# Side-chain changes in a nanobody modelled against a Pseudomonas protein

The target was an OmpR/PhoB-type domain-containing protein from Pseudomonas.

Target sequence: MVKPFQFEELEARLNALLRRSSGFIQSTITAGPLLLDLNRKHAALGEQPLALTAYEYRILEYLMLHHQQVVPKERLMEQLYPDDDERDPNVIEVLVGRLRRKLDSSVAFKPIETVRGMGYLFNERCT

Starting nanobody, numbered sequentially along the chain: DVQLVESGGGLVQPGGSLRLSCAASESTLSDYTMAWYRQGPGEQRELVAVINIDGYTYYADSVKGRFTISRDNAKNMVYLLMSNLRPEDTAVYYCNRILYEPWGQGTQVTVSS

Modelled complex:
Amino acid sequence: MVKPFQFEELEARLNALLRRSSGFIQSTITAGPLLLDLNRKHAALGEQPLALTAYEYRILEYLMLHHQQVVPKERLMEQLYPDDDERDPNVIEVLVGRLRRKLDSSVAFKPIETVRGMGYLFNERCT
Amino acid sequence: DVQLVESGGGLVQPGGSLRLSCAASESTLSDYTMAWYRQGPGEQRELVAVINIDGYTYYADSVKGRFTISRDNAKNMVYLLMSNLRPEDTAVYYCNRILYEPWGQGTQVTVSS
Repeated sequence: MVKPFQFEELEARLNALLRRSSGFIQSTITAGPLLLDLNRKHAALGEQPLALTAYEYRILEYLMLHHQQVVPKERLMEQLYPDDDERDPNVIEVLVGRLRRKLDSSVAFKPIETVRGMGYLFNERCT
Repeated sequence: DVQLVESGGGLVQPGGSLRLSCAASESTLSDYTMAWYRQGPGEQRELVAVINIDGYTYYADSVKGRFTISRDNAKNMVYLLMSNLRPEDTAVYYCNRILYEPWGQGTQVTVSS
């Protein structure tokens, strides 16, 4: 007689597998010297912490999660200000400019590209 | 070193349609965000349409509603369907990975009566 398998244990194992397949376990994203800590909402270049504002961090996180894909300014607006129809779209250009200046560590690492007329591109692979 | 070949250009009357094709023999185009660009006489090359890896598409304002970028991953092809063509659409059209430096020969589109 085969010992019955507890349903609660099977259900717990299935839920853990679903969470891992959906990426719930991921806690960091890296691109070259850049590291994001998704749990703490912090960023660092090499060993040096970056002093990002909350909106600058959210832009960086979104661009890195969509690395190698064009992200229009309007999509960034929706992520940062989802119910704010009155906000000036130029705020995204200002925030990206500030973020770029904080990320500019060398000529070889300038990961955020402007795609003229379309939006922005995080032009590094993230892992 | 350029493995992309653009085709489908030609002479067309205003209001007409053309379908441009972009083929690759050695690269898997579905791995990249792909774009169509164009360069008119004496102009800088400008971005016309983008298809992201996830399939979302974006267009320059000058072509929105008239042009459609698409891809067929099984055939490893990217397309640009151009409709309601205008004389200002006259240009050499290029297909490429977004922000990638090497360019192909392009395909000439001429819109004239």

All structures and effects on binding described here were computed, not measured in a laboratory.

## Mutant 1

In the nanobody's CDR2, Tyr58 was changed to Phe. The tyrosine had packed against target Pro72 and hydrogen-bonded to Arg75. The calculation favored this mutant, which became the running best. Phe58 contacted target Val70, Pro72 and Met118, while Arg75 formed a salt bridge with binder Asp54. Although a few neighboring contacts were lost, a ring without a hydroxyl probably suited this nonpolar patch better.

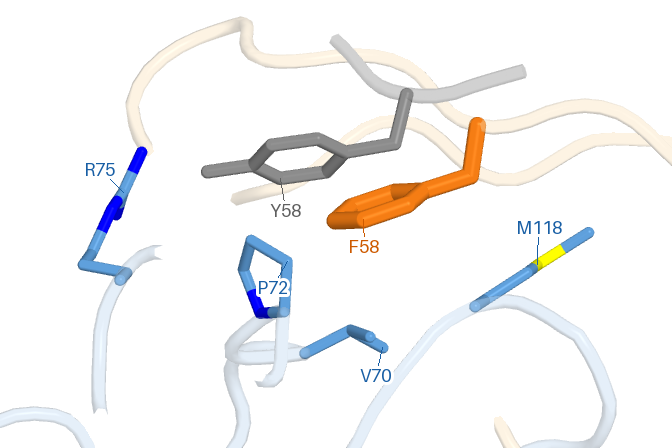
Tyr58 to Phe near target Val70, Pro72, Arg75 and Met118, with the old side chain gray, the new one orange and target residues blue. Here and below, any dashes link polar atoms that lie close in one sampled model; the description keeps to bonds found in a majority of the models.

## Mutant 2

Binder Tyr32 (CDR1), which grazed target Arg125, became Gly, and Val50 (CDR2), which lay against target Met118, became Ile. Binding was predicted to weaken greatly, and no reliable pose emerged. Glycine may have loosened the loop, or isoleucine may have crowded Met118.

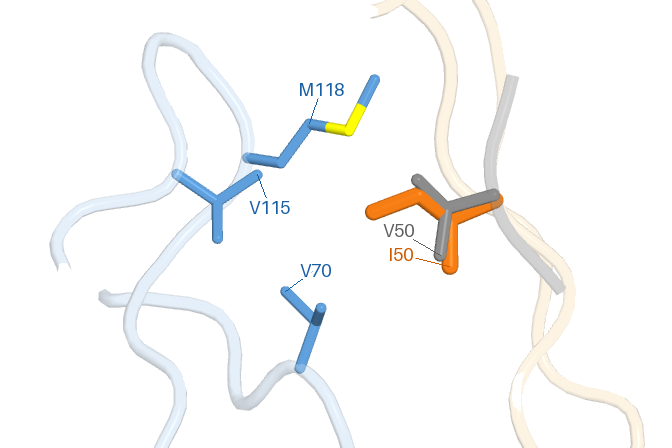
Val50 to Ile near target Val70, Val115 and Met118.

## Mutant 3

Two CDR2 changes were combined, Asn52 to Arg and Tyr56 to Gly. Asn52 had contacted target Gln69 and Val70 and hydrogen-bonded to the Val70 backbone, whereas Tyr56 only brushed Arg75. The mutant was strongly disfavored by the calculation and could not be placed with confidence. Arginine was plausibly too long to replace that backbone bond, though removal of the ring may also have mattered.

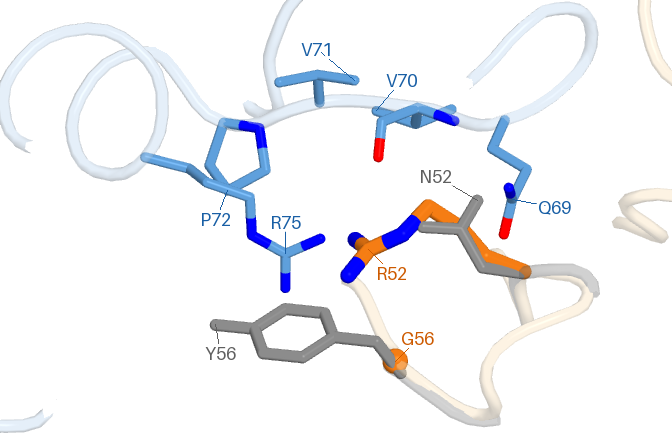
Asn52 to Arg and Tyr56 to Gly, superimposed on the earlier pose, near target Gln69, Val70, Val71, Pro72 and Arg75.

## Mutant 4

Thr33 in CDR1, hydrogen-bonded to the backbone of target Gln68, was changed to Val. The modelled interface deteriorated sharply. Val33 made only glancing contact with target residues 68 to 70, binder Ile53 left Gln69, and the Asp54 salt bridge disappeared. Valine has threonine's shape without its hydroxyl, and in this setting nothing appeared to compensate for the missing bond.

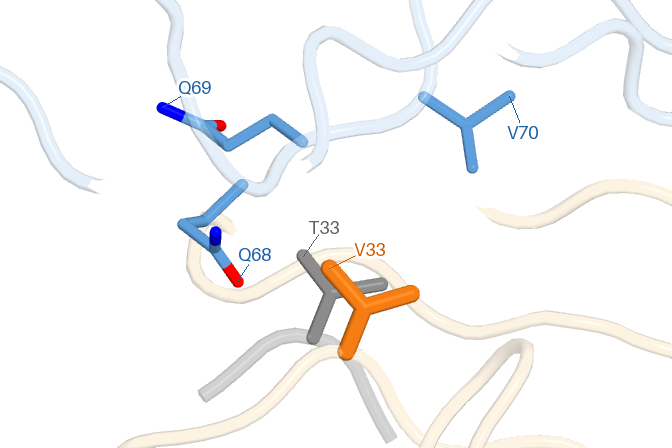
Thr33 to Val near target Gln68, Gln69 and Val70.

## Mutant 5

Binder Thr33 to Asp was paired with Leu99 to Lys in CDR3. The threonine had bonded to the target's Gln68 backbone, and the leucine had rested on target Glu113 and Leu121. A much weaker binder was expected, and its position was uncertain. Either new charge may have been costly to bury.

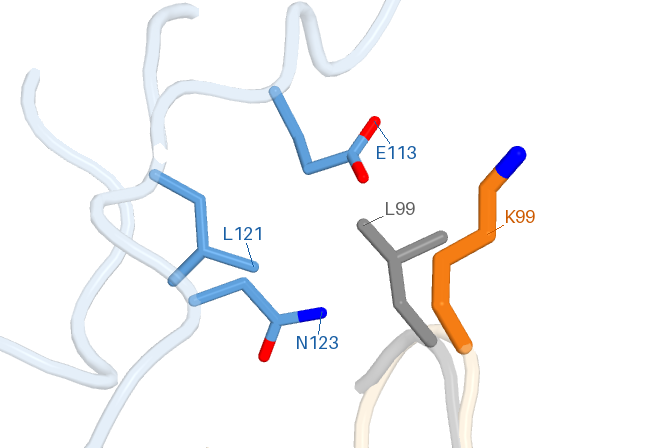
Leu99 to Lys, superimposed on the earlier pose, near target Glu113, Leu121 and Asn123.

## Mutant 6

In CDR2, Asn52 became Gln and Phe58 became Ile. The former had gripped target Gln69 and Val70, and the latter had covered Val70, Pro72 and Met118. The pair was predicted to destabilize the complex severely, leaving no dependable pose. An amide one carbon longer could miss the Val70 backbone, and isoleucine offers less surface than a ring, but the two effects were not separated.

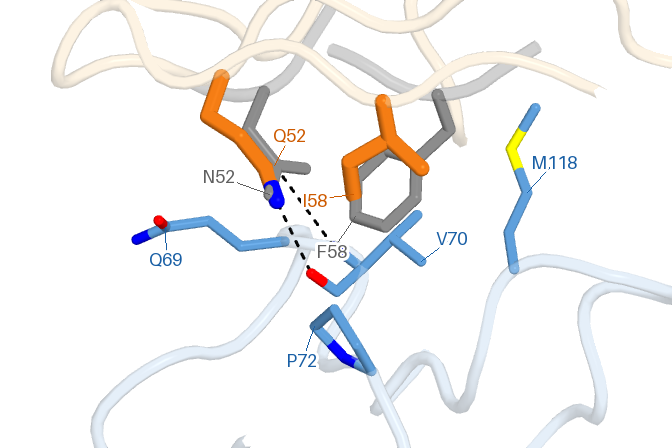
Phe58 to Ile and Asn52 to Gln near target Gln69, Val70, Pro72 and Met118.

## Mutant 7

Asp31 in CDR1 was changed to Leu, and Tyr100 in CDR3 to Arg. Neither original residue had a consistent target contact. The changes were predicted to strengthen binding, and both entered the running best. Leu31 packed against target Ala12 and Arg13, and Arg100 hydrogen-bonded to target Asn123, although the Asp54 salt bridge was lost. Engaging two idle positions probably helped, but neither could be credited individually.

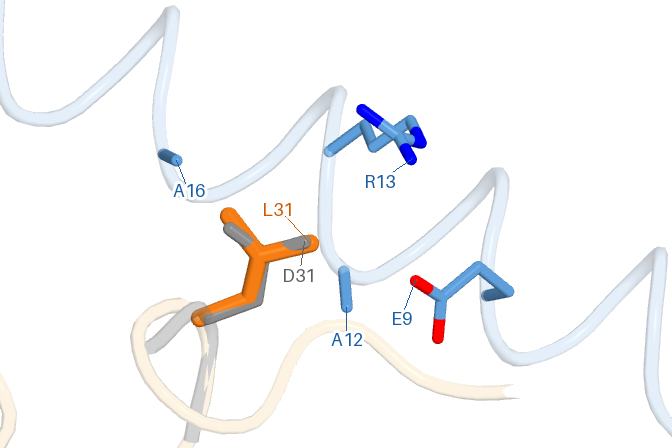
Asp31 to Leu, with the earlier binder superimposed on the new pose, near target Glu9, Ala12, Arg13 and Ala16.

## Mutant 8

This mutant carried Asp54 to Asn and Tyr56 to Gln in CDR2. Asp54 had formed a backbone hydrogen bond with target Gln69, and Tyr56 had skimmed Arg75. The calculation strongly disfavored the combination. The nanobody shifted, both new residues met the target only lightly, and binder Leu99 left target Leu121. New bonds from binder Ile98 and Arg100 to target Asn123 apparently did not offset the looser hold of CDR2.

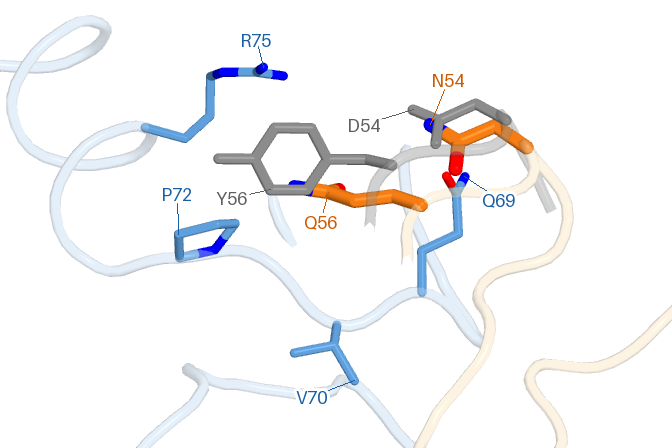
Asp54 to Asn and Tyr56 to Gln near target Gln69, Val70, Pro72 and Arg75.

## Mutant 9

Binder Thr33 to Val was tested again, now alongside Leu31 and Arg100. Threonine still bonded to the backbone of target Gln68. Predicted binding was essentially unchanged, and the running best was retained.

In a shifted pose, Val33 used its own backbone to bond to Gln68 and packed against Gln68 and Leu121. Binder Leu31 reached target Arg125, and Tyr32 met Gln68. However, binder Asp54 lost its bond to Gln69, and Ile98 and Leu99 left Leu121. Gains and losses seemed to cancel, and the contrast with mutant 4 suggested that tolerance of valine depended on the surrounding sequence.

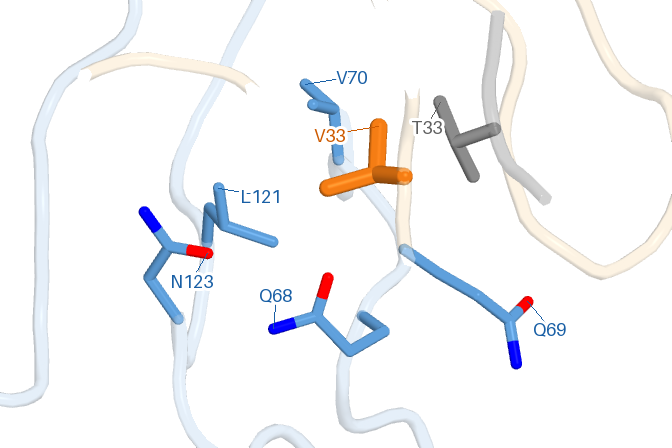
Thr33 to Val near target Gln68, Gln69, Val70, Leu121 and Asn123.

## Mutant 10

Tyr59 in CDR2, in marginal contact with target Met118, was changed to Phe. The calculation showed no clear preference, so tyrosine was kept. Phe59 was equally peripheral, suggesting that the hydroxyl contributed little.

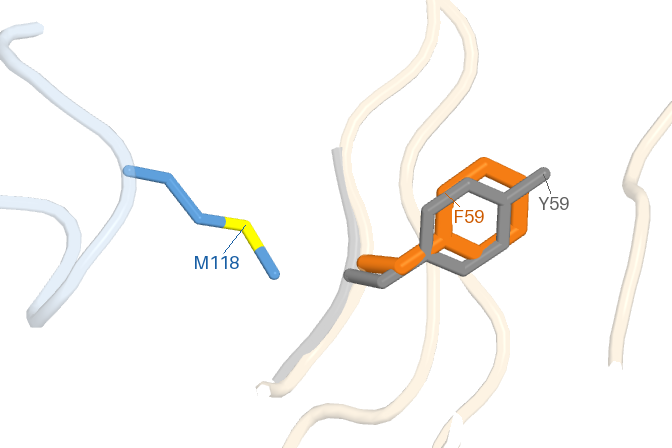
Tyr59 to Phe near target Met118.

## Mutant 11

In CDR1, Leu29 to Ile accompanied Thr33 to Val. Leu29 had no persistent target contact, while Thr33 bonded to the target's Gln68 backbone. The modelled interface was about as good as the running best, which stayed in place. Ile29 remained unengaged, and Val33 formed a backbone bond with Gln68. The pose shifted, bringing binder Leu31 and Tyr32 onto target Arg125 but breaking Leu99's contact with Leu121 and Asp54's bond to Gln69. The resemblance to mutant 9 implied little effect from isoleucine.

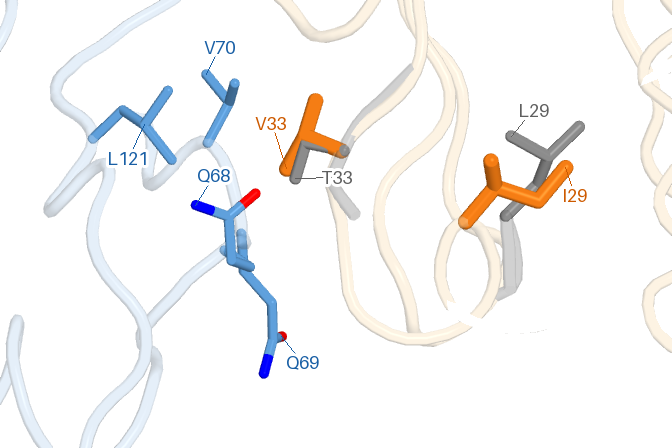
Thr33 to Val and Leu29 to Ile, with the earlier binder superimposed on the new pose, near target Gln68, Gln69, Val70 and Leu121.

## Mutant 12

Glu26 in CDR1, which lightly touched target Glu9, became Pro. This change was predicted to weaken binding. Pro26 made no lasting target contact. So small a contact loss did not explain the result, though proline may have constrained the loop unfavorably.

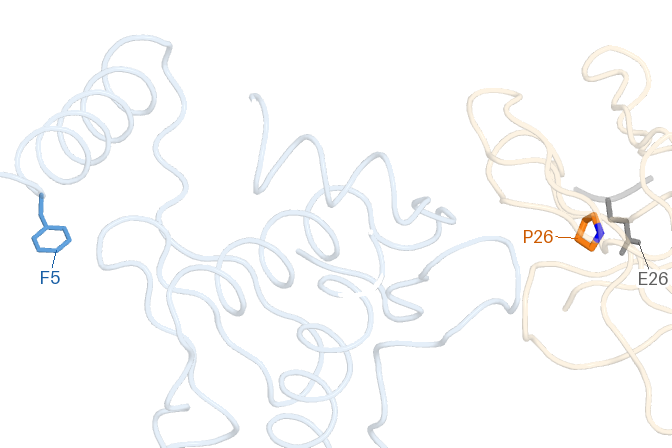
Glu26 to Pro near target Phe5.

## Mutant 13

Binder Leu31, which lay against target Ala12 and Arg13, became Phe, and Leu99, which lay against Glu113 and Leu121, became Lys. The mutant was expected to be a far weaker binder. Phe31 found no steady partner, Lys99 merely grazed target Asn123, and binder Asp54 lost its bond to Gln69. Lysine formed no salt bridge with Glu113, so two packing sites were apparently surrendered for little return.

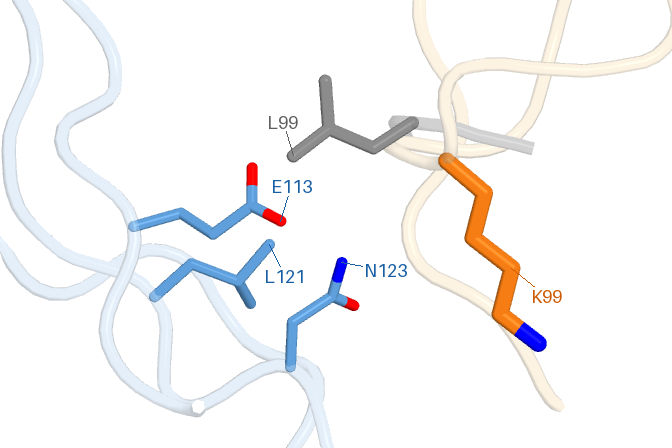
Leu99 to Lys near target Glu113, Leu121 and Asn123.

## Mutant 14

Val50 to Leu and Asn52 to Phe were introduced in CDR2. Valine had contacted target Met118, and asparagine had contacted Gln69 and bonded to the Val70 backbone. The complex was predicted to be greatly destabilized, with no trustworthy pose. Both replacements added bulk, and phenylalanine's side chain could not supply that hydrogen bond. As in mutants 3 and 6, loss of Asn52 was a plausible but unisolated cause.

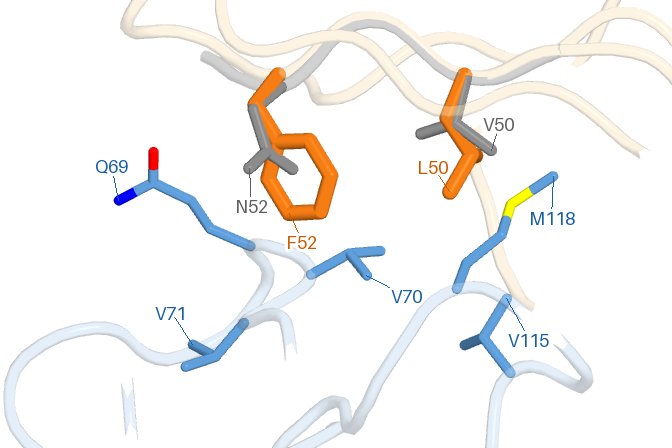
Asn52 to Phe and Val50 to Leu, superimposed on the earlier pose, near target Gln69, Val70, Val71, Val115 and Met118.

## Mutant 15

Binder Tyr56, still only brushing target Arg75, was changed to Trp. The modelled interface deteriorated. Trp56 did pack against Arg75, as aromatic rings often do with arginine, so the contacts offered no explanation for the decline.

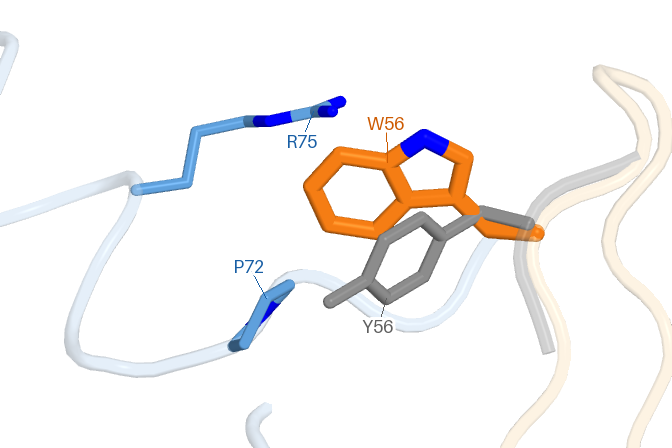
Tyr56 to Trp near target Pro72 and Arg75.

## Mutant 16

Binder Thr33 to Val was combined with Leu99 to Asn. Thr33 had bonded to the target's Gln68 backbone, and Leu99 had contacted Glu113 and Leu121. The calculation strongly favored this mutant, making it the running best.

Asn99 packed against Glu113 and hydrogen-bonded to it, while Val33 formed a backbone bond with Gln68 and contacted Leu121. The pose shifted much as in mutant 9, with binder Leu31 gaining Arg125, Tyr32 gaining Gln68 and Asp54 losing its bond to Gln69. Because Val33 alone had been neutral, the gain pointed to Asn99, at least in valine's company. With Val33 covering Leu121, a short amide probably suited the acidic Glu113 better than leucine did.

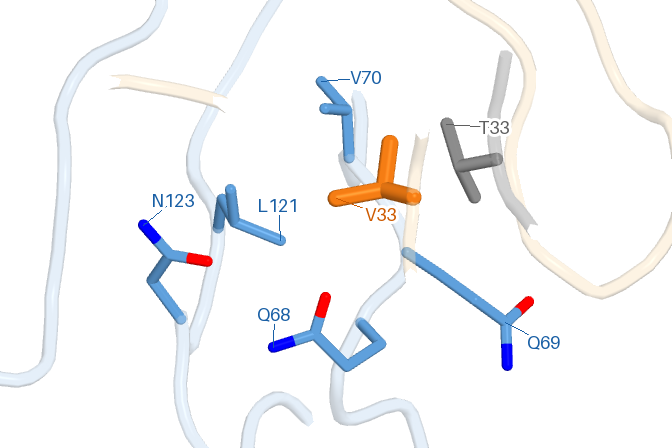
Thr33 to Val near target Gln68, Gln69, Val70, Leu121 and Asn123.

## Final design and target preferences

Mutant 16 was the best overall, with a confidently modelled interface and much stronger predicted binding than the starting nanobody. It carried Asp31 to Leu, Thr33 to Val, Tyr58 to Phe, Leu99 to Asn and Tyr100 to Arg.

Final sequence: DVQLVESGGGLVQPGGSLRLSCAASESTLSLYVMAWYRQGPGEQRELVAVINIDGYTFYADSVKGRFTISRDNAKNMVYLLMSNLRPEDTAVYYCNRINREPWGQGTQVTVSS

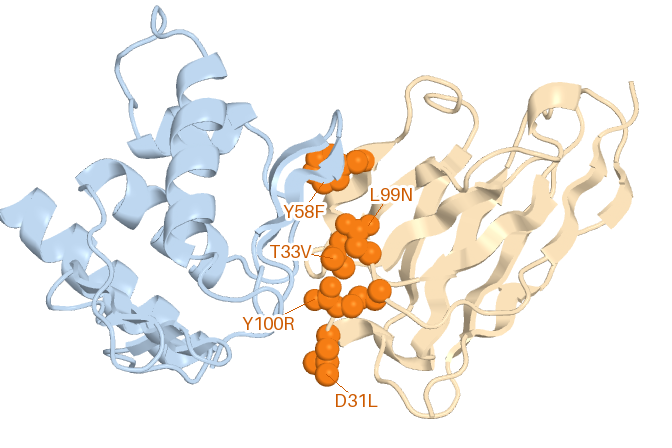
The final complex, with the target pale blue, the binder pale orange and side chains differing from the start shown as orange spheres.

The predictions favored nonpolar cover for the target's hydrophobic residues: binder Phe58 on Val70, Pro72 and Met118, Leu47 and Val50 on Met118, Ile98 on Val115 and Leu121, and Val33 on Leu121. The target loop from Gln68 to Val70 was held by hydrogen bonds from the small amide of binder Asn52 and the backbones of Val33 and Ile53.

Along the polar edge, the favored design offered target Glu113 a neutral hydrogen-bond donor in Asn99. Binder Arg100 bonded to the Asn123 backbone and formed a salt bridge with Glu124, while Leu31 and Tyr32 packed against target Arg125.

The predictions argued against proline at binder position 26, tryptophan at 56, and valine at 33 without the accompanying changes. Larger residues at 50 or 52, lysine at 99 and small replacements for Tyr56 also appeared best avoided, although each was tested only alongside another change.